A glutamate juts from a loop of the bacterial ribonuclease VapC, our target, beside helices bearing hydrophobic side chains and arginines. The binder is a nanobody. All structures here, and the direction of every binding change, are computed rather than measured.

Target: MIIADTNIFLAVLLEEPEREALIRLTSGEIVVAPEVLPYEMGNALSALVKKGRIVEDDAGRVLHYARQIPVQLKPVDIAVALSIAVSAGIYAYDAYFIQTALSFRCPLLTLDRRMRQVAQEVGVEVMEVVL

Starting nanobody: EVQLLESGGGEVQPGGSLRLSCAASGFTVTSYYMSWYRQAPGKQREWVSVITYLGITRYAESVKGRFTISRDNAKNTLYLQMSSLRAEDTAVYYCVRLQNPLPGISIGGPTYWGQGTLVTVKP

Folding the sequences together gives this model.
Amino acid sequence: MIIADTNIFLAVLLEEPEREALIRLTSGEIVVAPEVLPYEMGNALSALVKKGRIVEDDAGRVLHYARQIPVQLKPVDIAVALSIAVSAGIYAYDAYFIQTALSFRCPLLTLDRRMRQVAQEVGVEVMEVVL
Amino acid sequence: EVQLLESGGGEVQPGGSLRLSCAASGFTVTSYYMSWYRQAPGKQREWVSVITYLGITRYAESVKGRFTISRDNAKNTLYLQMSSLRAEDTAVYYCVRLQNPLPGISIGGPTYWGQGTLVTVKP
């Protein structure tokens, strides 16, 4: 069981260089995320279209495949997550993933250096991504 | 029913060109990883090229710069434009629909193979 942040899904779905490593790391694993994940995906895809980094048809195809990933969505202890966010100076949305990893005592998979640092400070194991 | 029907194979002189076509039915080519493989007599099948559902293309080193994979959404057809052909390009060429691996799952069902089309580069 692993907690994956939003950028893990995007890196796979948008075929970023990390894709193959992330597929290996998630092979045979139950993938978990906080309930906010689908909304973060929608926001990220809309932002990429607005910035001209992908076209609208690509965003639709990405969303179509994103919905087929068997992610277990979990409720967040918002009070604990907020405490993490305020203490570490990070956004609450990042702290939701860290809190979920704490709650289920499972490793966090993230490409974000700051999330890695904060997760390690609160005792969450962070998976190593090697290209 | 998924079907992949290759055409465009034939005999060609060294340095010549051919365009292979793969008419697809039962699915939309732009929604899948589509690929060309080839098998020379007495050898194992080898990967030639792939085009992803986002249109990103990749090529085997042996064909890079000489072959171009493409697709036409309106015709639901995959293409392989081959140029600067060499004797070592002689093979049966297969159109292939690949699985799409994702976190915790591989989608697209089984890998589907066409019947193949023979390309012969004459000495």
């Amino acid at each position: 069981m692993i907690i994956a942040d939003t950028n893990i899904f995007l890196a796979v779905l948008l075929e970023e260089p990390e894709r193959e490593a992330l597929i290996r790391l998630t092979s045979g694993e139950i993938v978990v995320a906080p309930e906010v994940l689908p909304y973060e995906m929608g926001n990220a895809l809309s932002a990429l279209v607005k910035k001209g980094r992908i076209v609208e048809d690509d965003a639709g195809r990405v969303l179509h495949y994103a919905r087929q990933i068997p992610v277990q969505l979990k409720p967040v202890d918002i009070a604990v997550a907020l405490s993490i966010a305020v203490s570490a100076g990070i956004y609450a949305y990042d702290a939701y993933f860290i809190q979920t990893a704490l709650s289920f005592r499972c490793p966090l998979l993230t490409l974000d250096r700051r999330m890695r640092q904060v997760a390690q400070e609160v005792g969450v194991e962070v998976m190593e991504v090697v290209l | 029913e998924v079907q992949l029907l290759e055409s465009g194979g034939g005999e060609v002189q060294p340095g010549g060109s051919l365009r292979l076509s793969c008419a697809a039915s039962g699915f939309t080519v732009t929604s899948y990883y589509m690929s060309w493989y080839r098998q020379a007599p007495g050898k194992q099948r080898e990967w030639v090229s792939v085009i992803t559902y986002l249109g990103i293309t990749r090529y085997a080193e042996s064909v890079k710069g000489r072959f171009t994979i493409s697709r036409d959404n309106a015709k639901n057809t995959l293409y392989l434009q081959m140029s600067s052909l060499r004797a070592e390009d002689t093979a049966v060429y297969y159109c292939v629909r690949l699985q799409n691996p994702l976190p915790g799952i591989s989608i697209g069902g089984p890998t589907y193979w066409g019947q193949g089309t023979l390309v012969t580069v004459k000495p």

Numbering runs sequentially along each chain, not by an antibody scheme. Each variant is compared with its parent, the best design so far. Edited positions always belong to the binder.

Q: Y53 in CDR2 hydrogen-bonds to the backbone of target L13, rests against R61 and Y65, and bonds to R61 through its own backbone. I56 lies against target E15. What follows from Y to F at position 53 and I to T at position 56?

A: Predicted affinity decreases. No reliable pose emerges, so the missing hydroxyl and the smaller side chain at 56 are only suspects.

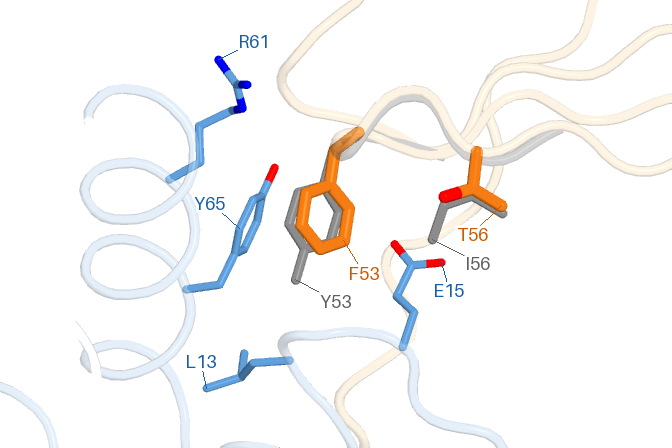
Y to F at 53 and I to T at 56 on the parent's pose near target L13, E15, R61 and Y65, with old side chains gray, new ones orange and target residues blue. Each close-up shows one of several predicted models, with close polar atoms joined by dashes; only those that persist from model to model count as bonds in the text.

Q: In CDR3, P103 touches target V12, T26 and I69, while I107 touches target Y65 and Q68. What about P to E at position 103 and I to R at position 107?

A: This is a much poorer predicted binder, with no dependable placement. Charges probably suit this largely nonpolar surface badly.

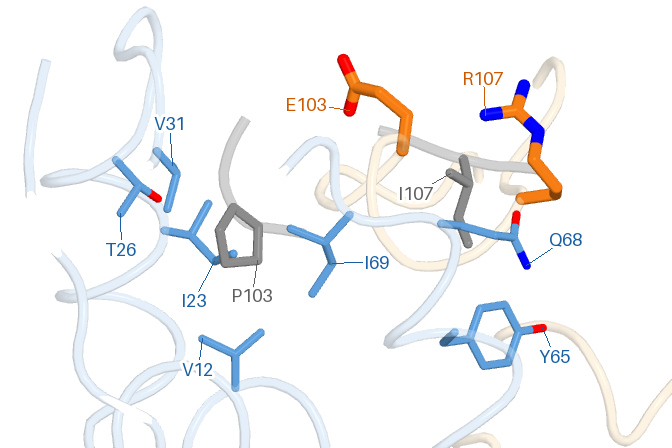
P to E at 103 and I to R at 107, overlaid on the parent near target V12, T26, Y65 and Q68.

Q: The backbone of S31 in CDR1 bonds to target Y65, Y53 meets target L13, R61 and Y65, and binder R58 grazes target E15. How do S to I at position 31, Y to W at position 53 and R to L at position 58 fare?

A: The predicted loss is large and the pose uncertain. Tryptophan may be too bulky, but no edit is isolated.

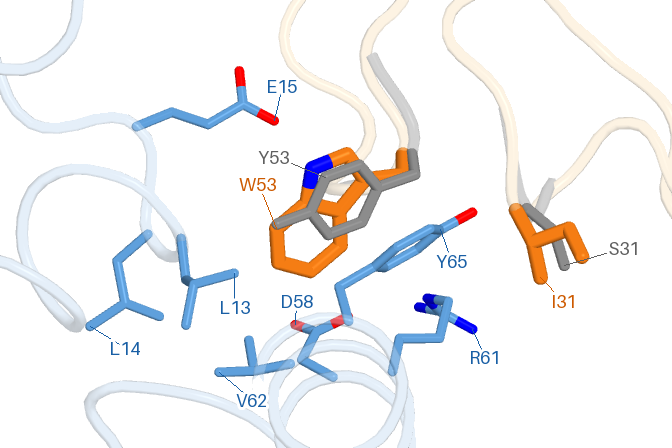
Y to W at 53 and S to I at 31, overlaid near target L13, R61 and Y65.

Q: Y53 has those same partners, and the backbone of P101 bonds to target R19. What comes of Y to F at position 53 with P to G at position 101?

A: The modelled interaction gets much weaker. There is no trustworthy structure, but glycine may loosen CDR3, compounding the loss of the hydroxyl.

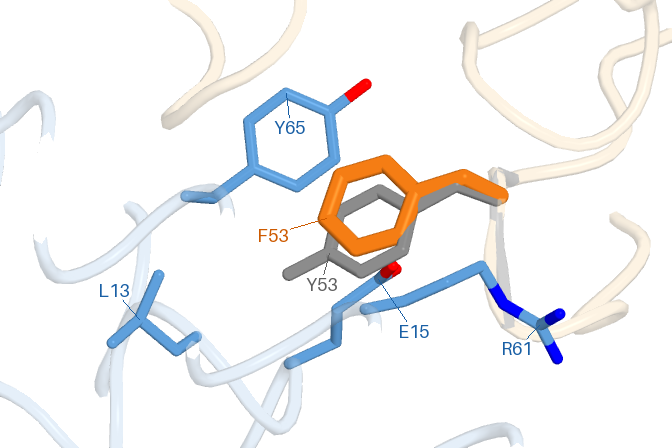
Y to F at 53 on the parent's pose, beside target L13, R61 and Y65.

Q: I56 leans on target E15. What does I to T at position 56 do alone?

A: Predicted affinity decreases sharply, and the pose is unresolved. Threonine perhaps covers E15 less well. The contacts do not explain why the loss is milder when F53 accompanies it.

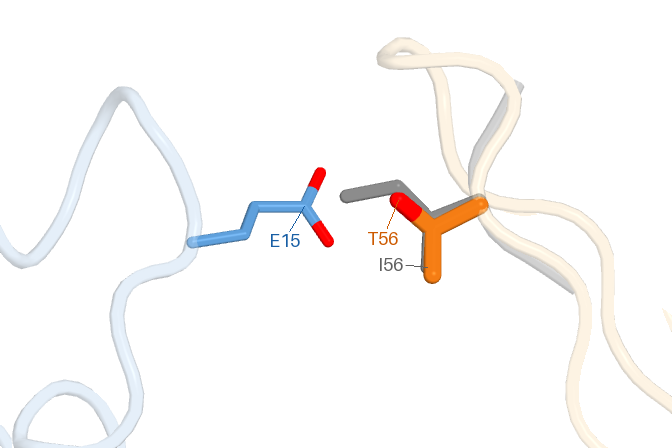
I to T at 56, overlaid beside target E15.

Q: G104 only brushes target T26, E29 and P70. What happens with G to Y at position 104?

A: The predicted effect is strongly negative, with no convincing pose. The loop may need glycine's backbone freedom, or lack room for a ring.

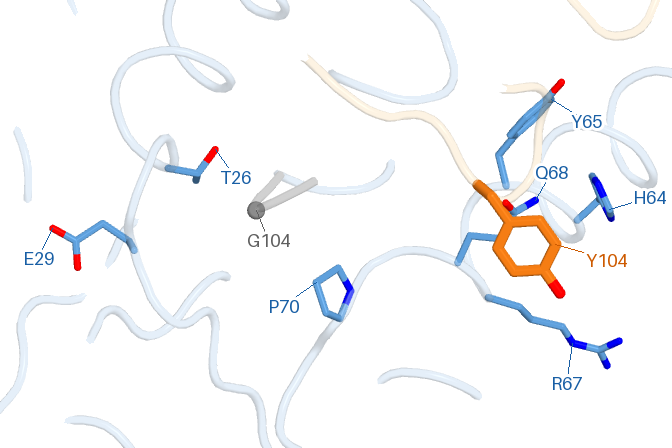
G to Y at 104 on the parent's pose, near target T26, E29 and P70.

Q: N100 hydrogen-bonds to target R19. What about N to I at position 100?

A: The predicted gain is large, and this variant becomes the parent. I100 gives up that bond and settles against target Y65, while binder Y53 stops packing against target R61. Covering the aromatic ring is probably worth more than a polar bond that competes with water.

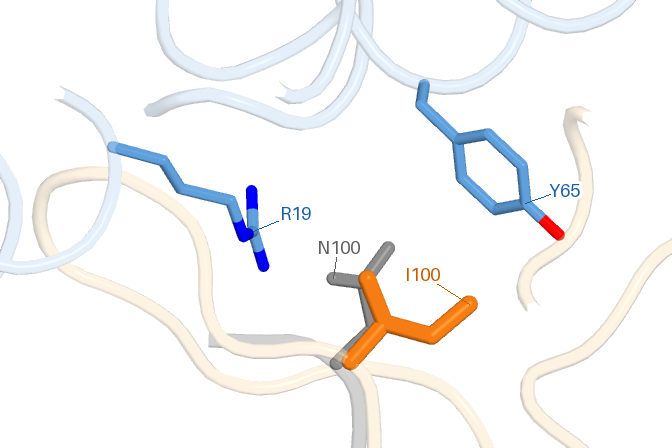
N to I at 100, with target R19 and Y65.

Q: Y53 still bonds to target L13 and R61 and touches Y65, while I56 meets target E15. How do Y to R at position 53 and I to L at position 56 fare?

A: They make a far poorer predicted binder that cannot be placed reliably. Repulsion from target R61 is plausible, though leucine's different branching could also matter.

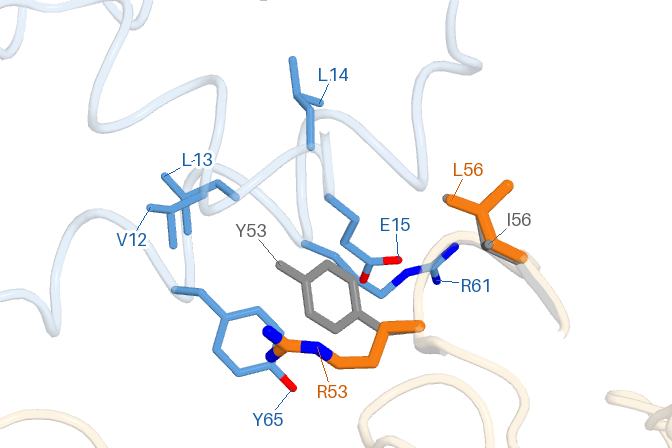
Y to R at 53 and I to L at 56, overlaid near target L13, E15, R61 and Y65.

Q: Q99 has no lasting target contact, P103 touches target V12, I23, T26 and I69, and I107 touches target Y65 and Q68. What follows from Q to P at position 99, P to L at position 103 and I to V at position 107?

A: Predicted affinity increases, and all three edits carry forward. L103 trades target I69 for F9, V107 keeps the same partners, and binder Y53 again rests on target R61. Leucine may reach further into the hydrophobic patch and P99 may stiffen the loop, but their shares cannot be separated.

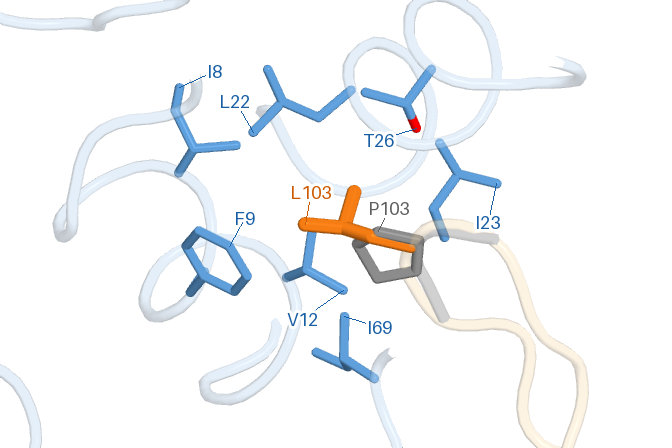
P to L at 103, among target F9, V12, I23, T26 and I69.

Q: Y33 in CDR1 bonds to and lies against target E15, and I105 touches target P70. What about Y to E at position 33 and I to W at position 105?

A: The modelled interaction gets much weaker, despite some added contacts elsewhere in CDR3. W105 still touches P70, but E33 puts a negative charge near E15, and binder Y53 loses its packing against target R61. Charge repulsion likely contributes.

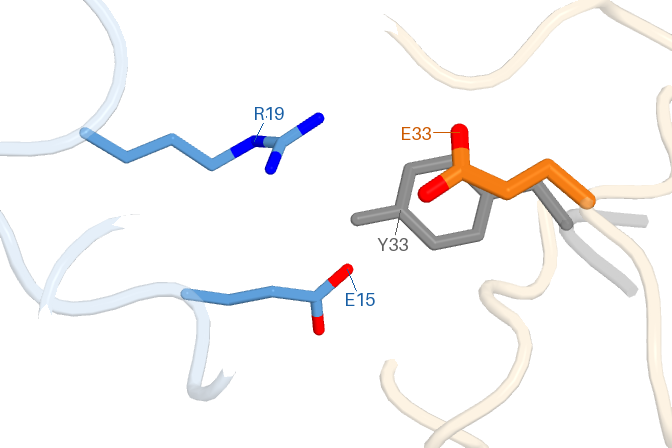
Y to E at 33, with target E15 and R19.

Q: I56 touches target E15, and the backbone of P101 bonds to target R19. What comes of I to K at position 56 and P to E at position 101?

A: This is a better predicted binder and the new parent. K56 stays against E15 and adds hydrogen bonds to the backbone of target L14 and E15, while E101 keeps the backbone bond. Each new charge is opposite to its target neighbour's, so either edit may help.

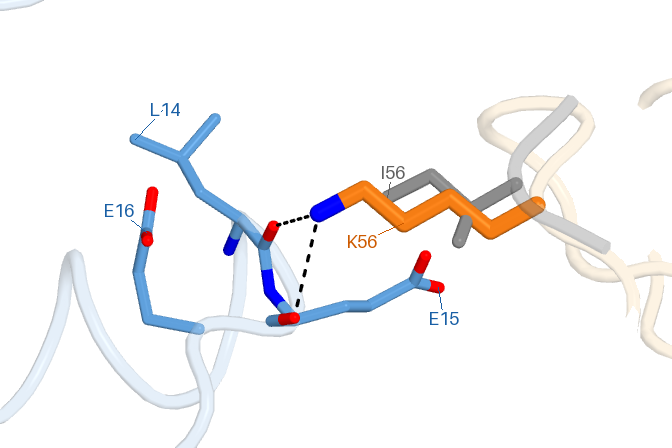
I to K at 56, with target L14, E15 and E16.

Q: Y33 and T52 both bond to and touch target E15, while L103 meets target F9, V12 and T26. How do Y to Q at position 33, T to Y at position 52 and L to F at position 103 fare?

A: The predicted loss is large. F103 additionally reaches target I8, L22 and I69, but positions 33 and 52 stop bonding to E15, and binder Y53 loses its backbone bond to target R61. Broader packing apparently cannot repay those losses.

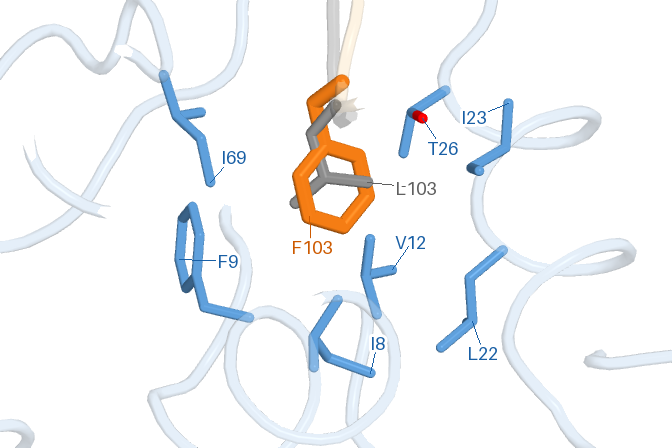
L to F at 103, among target I8, F9, V12, L22, T26 and I69.

Q: L54 sits against target L14, E15 and D58, and L102 against target Y65 and I69. What happens with L to W at position 54 and L to V at position 102?

A: Predicted affinity decreases greatly, leaving the pose in doubt. Tryptophan may crowd its site, or valine may fall short of its partners.

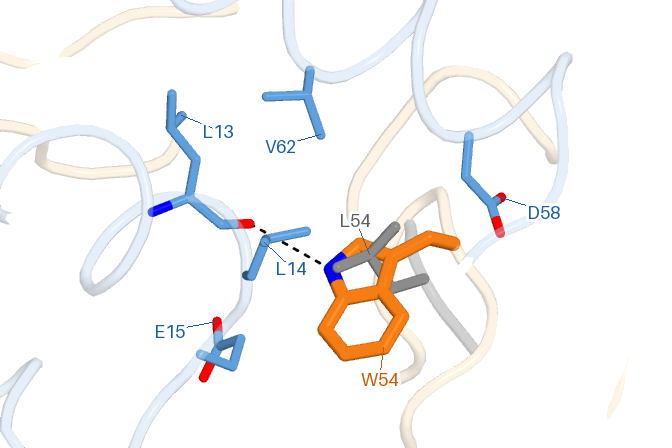
L to W at 54, near target L14, E15 and D58.

Q: Y53 engages target L13, R61 and Y65, and K56 bonds to the target backbone at L14 and E15. What about Y to D at position 53 and K to H at position 56?

A: The predicted effect is strongly negative. D53 keeps only the backbone bond to R61 and brings a like charge near E15. H56 bonds to E15 but no longer to L14. Lost ring packing and repulsion probably both hurt.

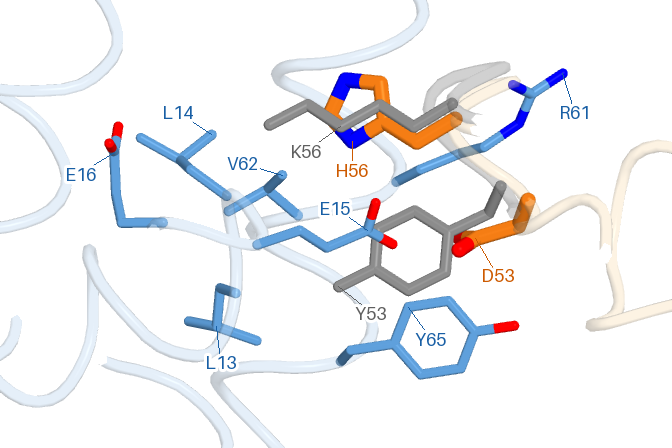
Y to D at 53 and K to H at 56, with target L13, L14, E15, R61 and Y65.

Q: The S31 backbone bonds to target Y65, T52 bonds to target E15, and L102 touches target Y65 and I69. What follows from S to E at position 31, T to H at position 52 and L to M at position 102?

A: The result is a much poorer predicted binder. E31 keeps the backbone bond and M102 adds target L13, but H52 makes no hydrogen bond to E15, and binder L54 shifts from E15 to target V62. Disruption around E15 is a plausible cause.

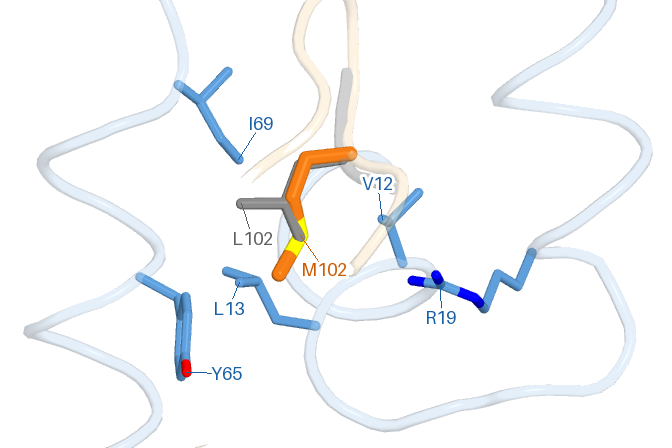
L to M at 102, with target L13, Y65 and I69.

Q: Y53 meets target L13, R61 and Y65, the E101 backbone bonds to target R19, and L102 touches target Y65 and I69. How do Y to F at position 53, E to G at position 101 and L to S at position 102 fare?

A: The modelled interaction gets far weaker. G101 keeps its bond and binder G104 gains backbone bonds, but F53 cannot bond to L13, and binder S102 and V107 both lose Y65. Uncovering that ring and removing the hydroxyl may outweigh the additions.

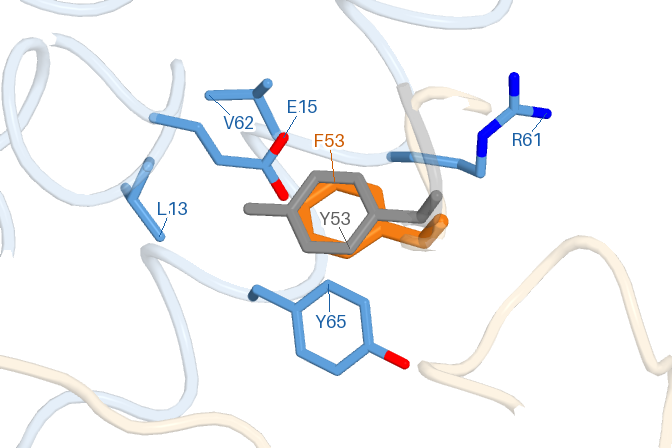
Y to F at 53, with target L13, R61, V62 and Y65.

The best design, a far better predicted binder than the start with a confidently modelled interface, carries K56, P99, I100, E101, L103 and V107.

Its sequence: EVQLLESGGGEVQPGGSLRLSCAASGFTVTSYYMSWYRQAPGKQREWVSVITYLGKTRYAESVKGRFTISRDNAKNTLYLQMSSLRAEDTAVYYCVRLPIELLGISVGGPTYWGQGTLVTVKP

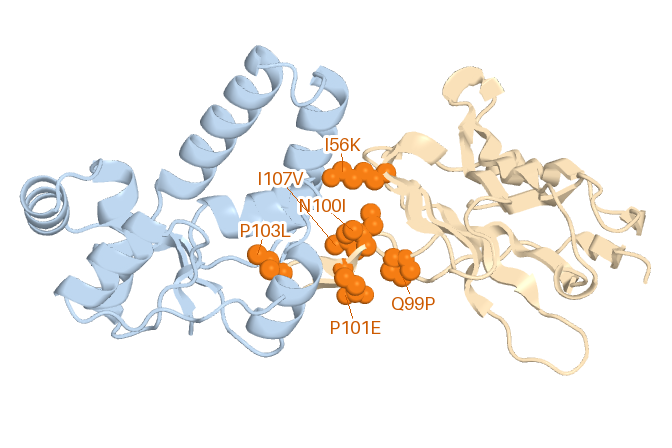
The final complex, with the target pale blue, the binder pale orange and side chains that differ from the start as orange spheres.

The predictions favor hydrogen-bond donors around target E15: binder Y33, T52 and K56, with L54 packed alongside. They favor tyrosine at binder position 53, its ring against target R61 and Y65 and its hydroxyl reaching the L13 backbone.

In CDR3 they favor aliphatic side chains: I100, L102 and V107 around target Y65, L103 against target F9, V12 and T26, and I105 on target P70. Of the retained edits, only I100 is shown to help on its own. Binder positions 31 and 101 bond through their backbones, so their side-chain needs are less clear.

The predictions argue against threonine at 56 and tyrosine in place of G104. Less certainly, since these edits come in combinations, they also disfavor acids near target E15, large rings at binder positions 52 and 54, and charged or small polar residues facing the hydrophobic patch.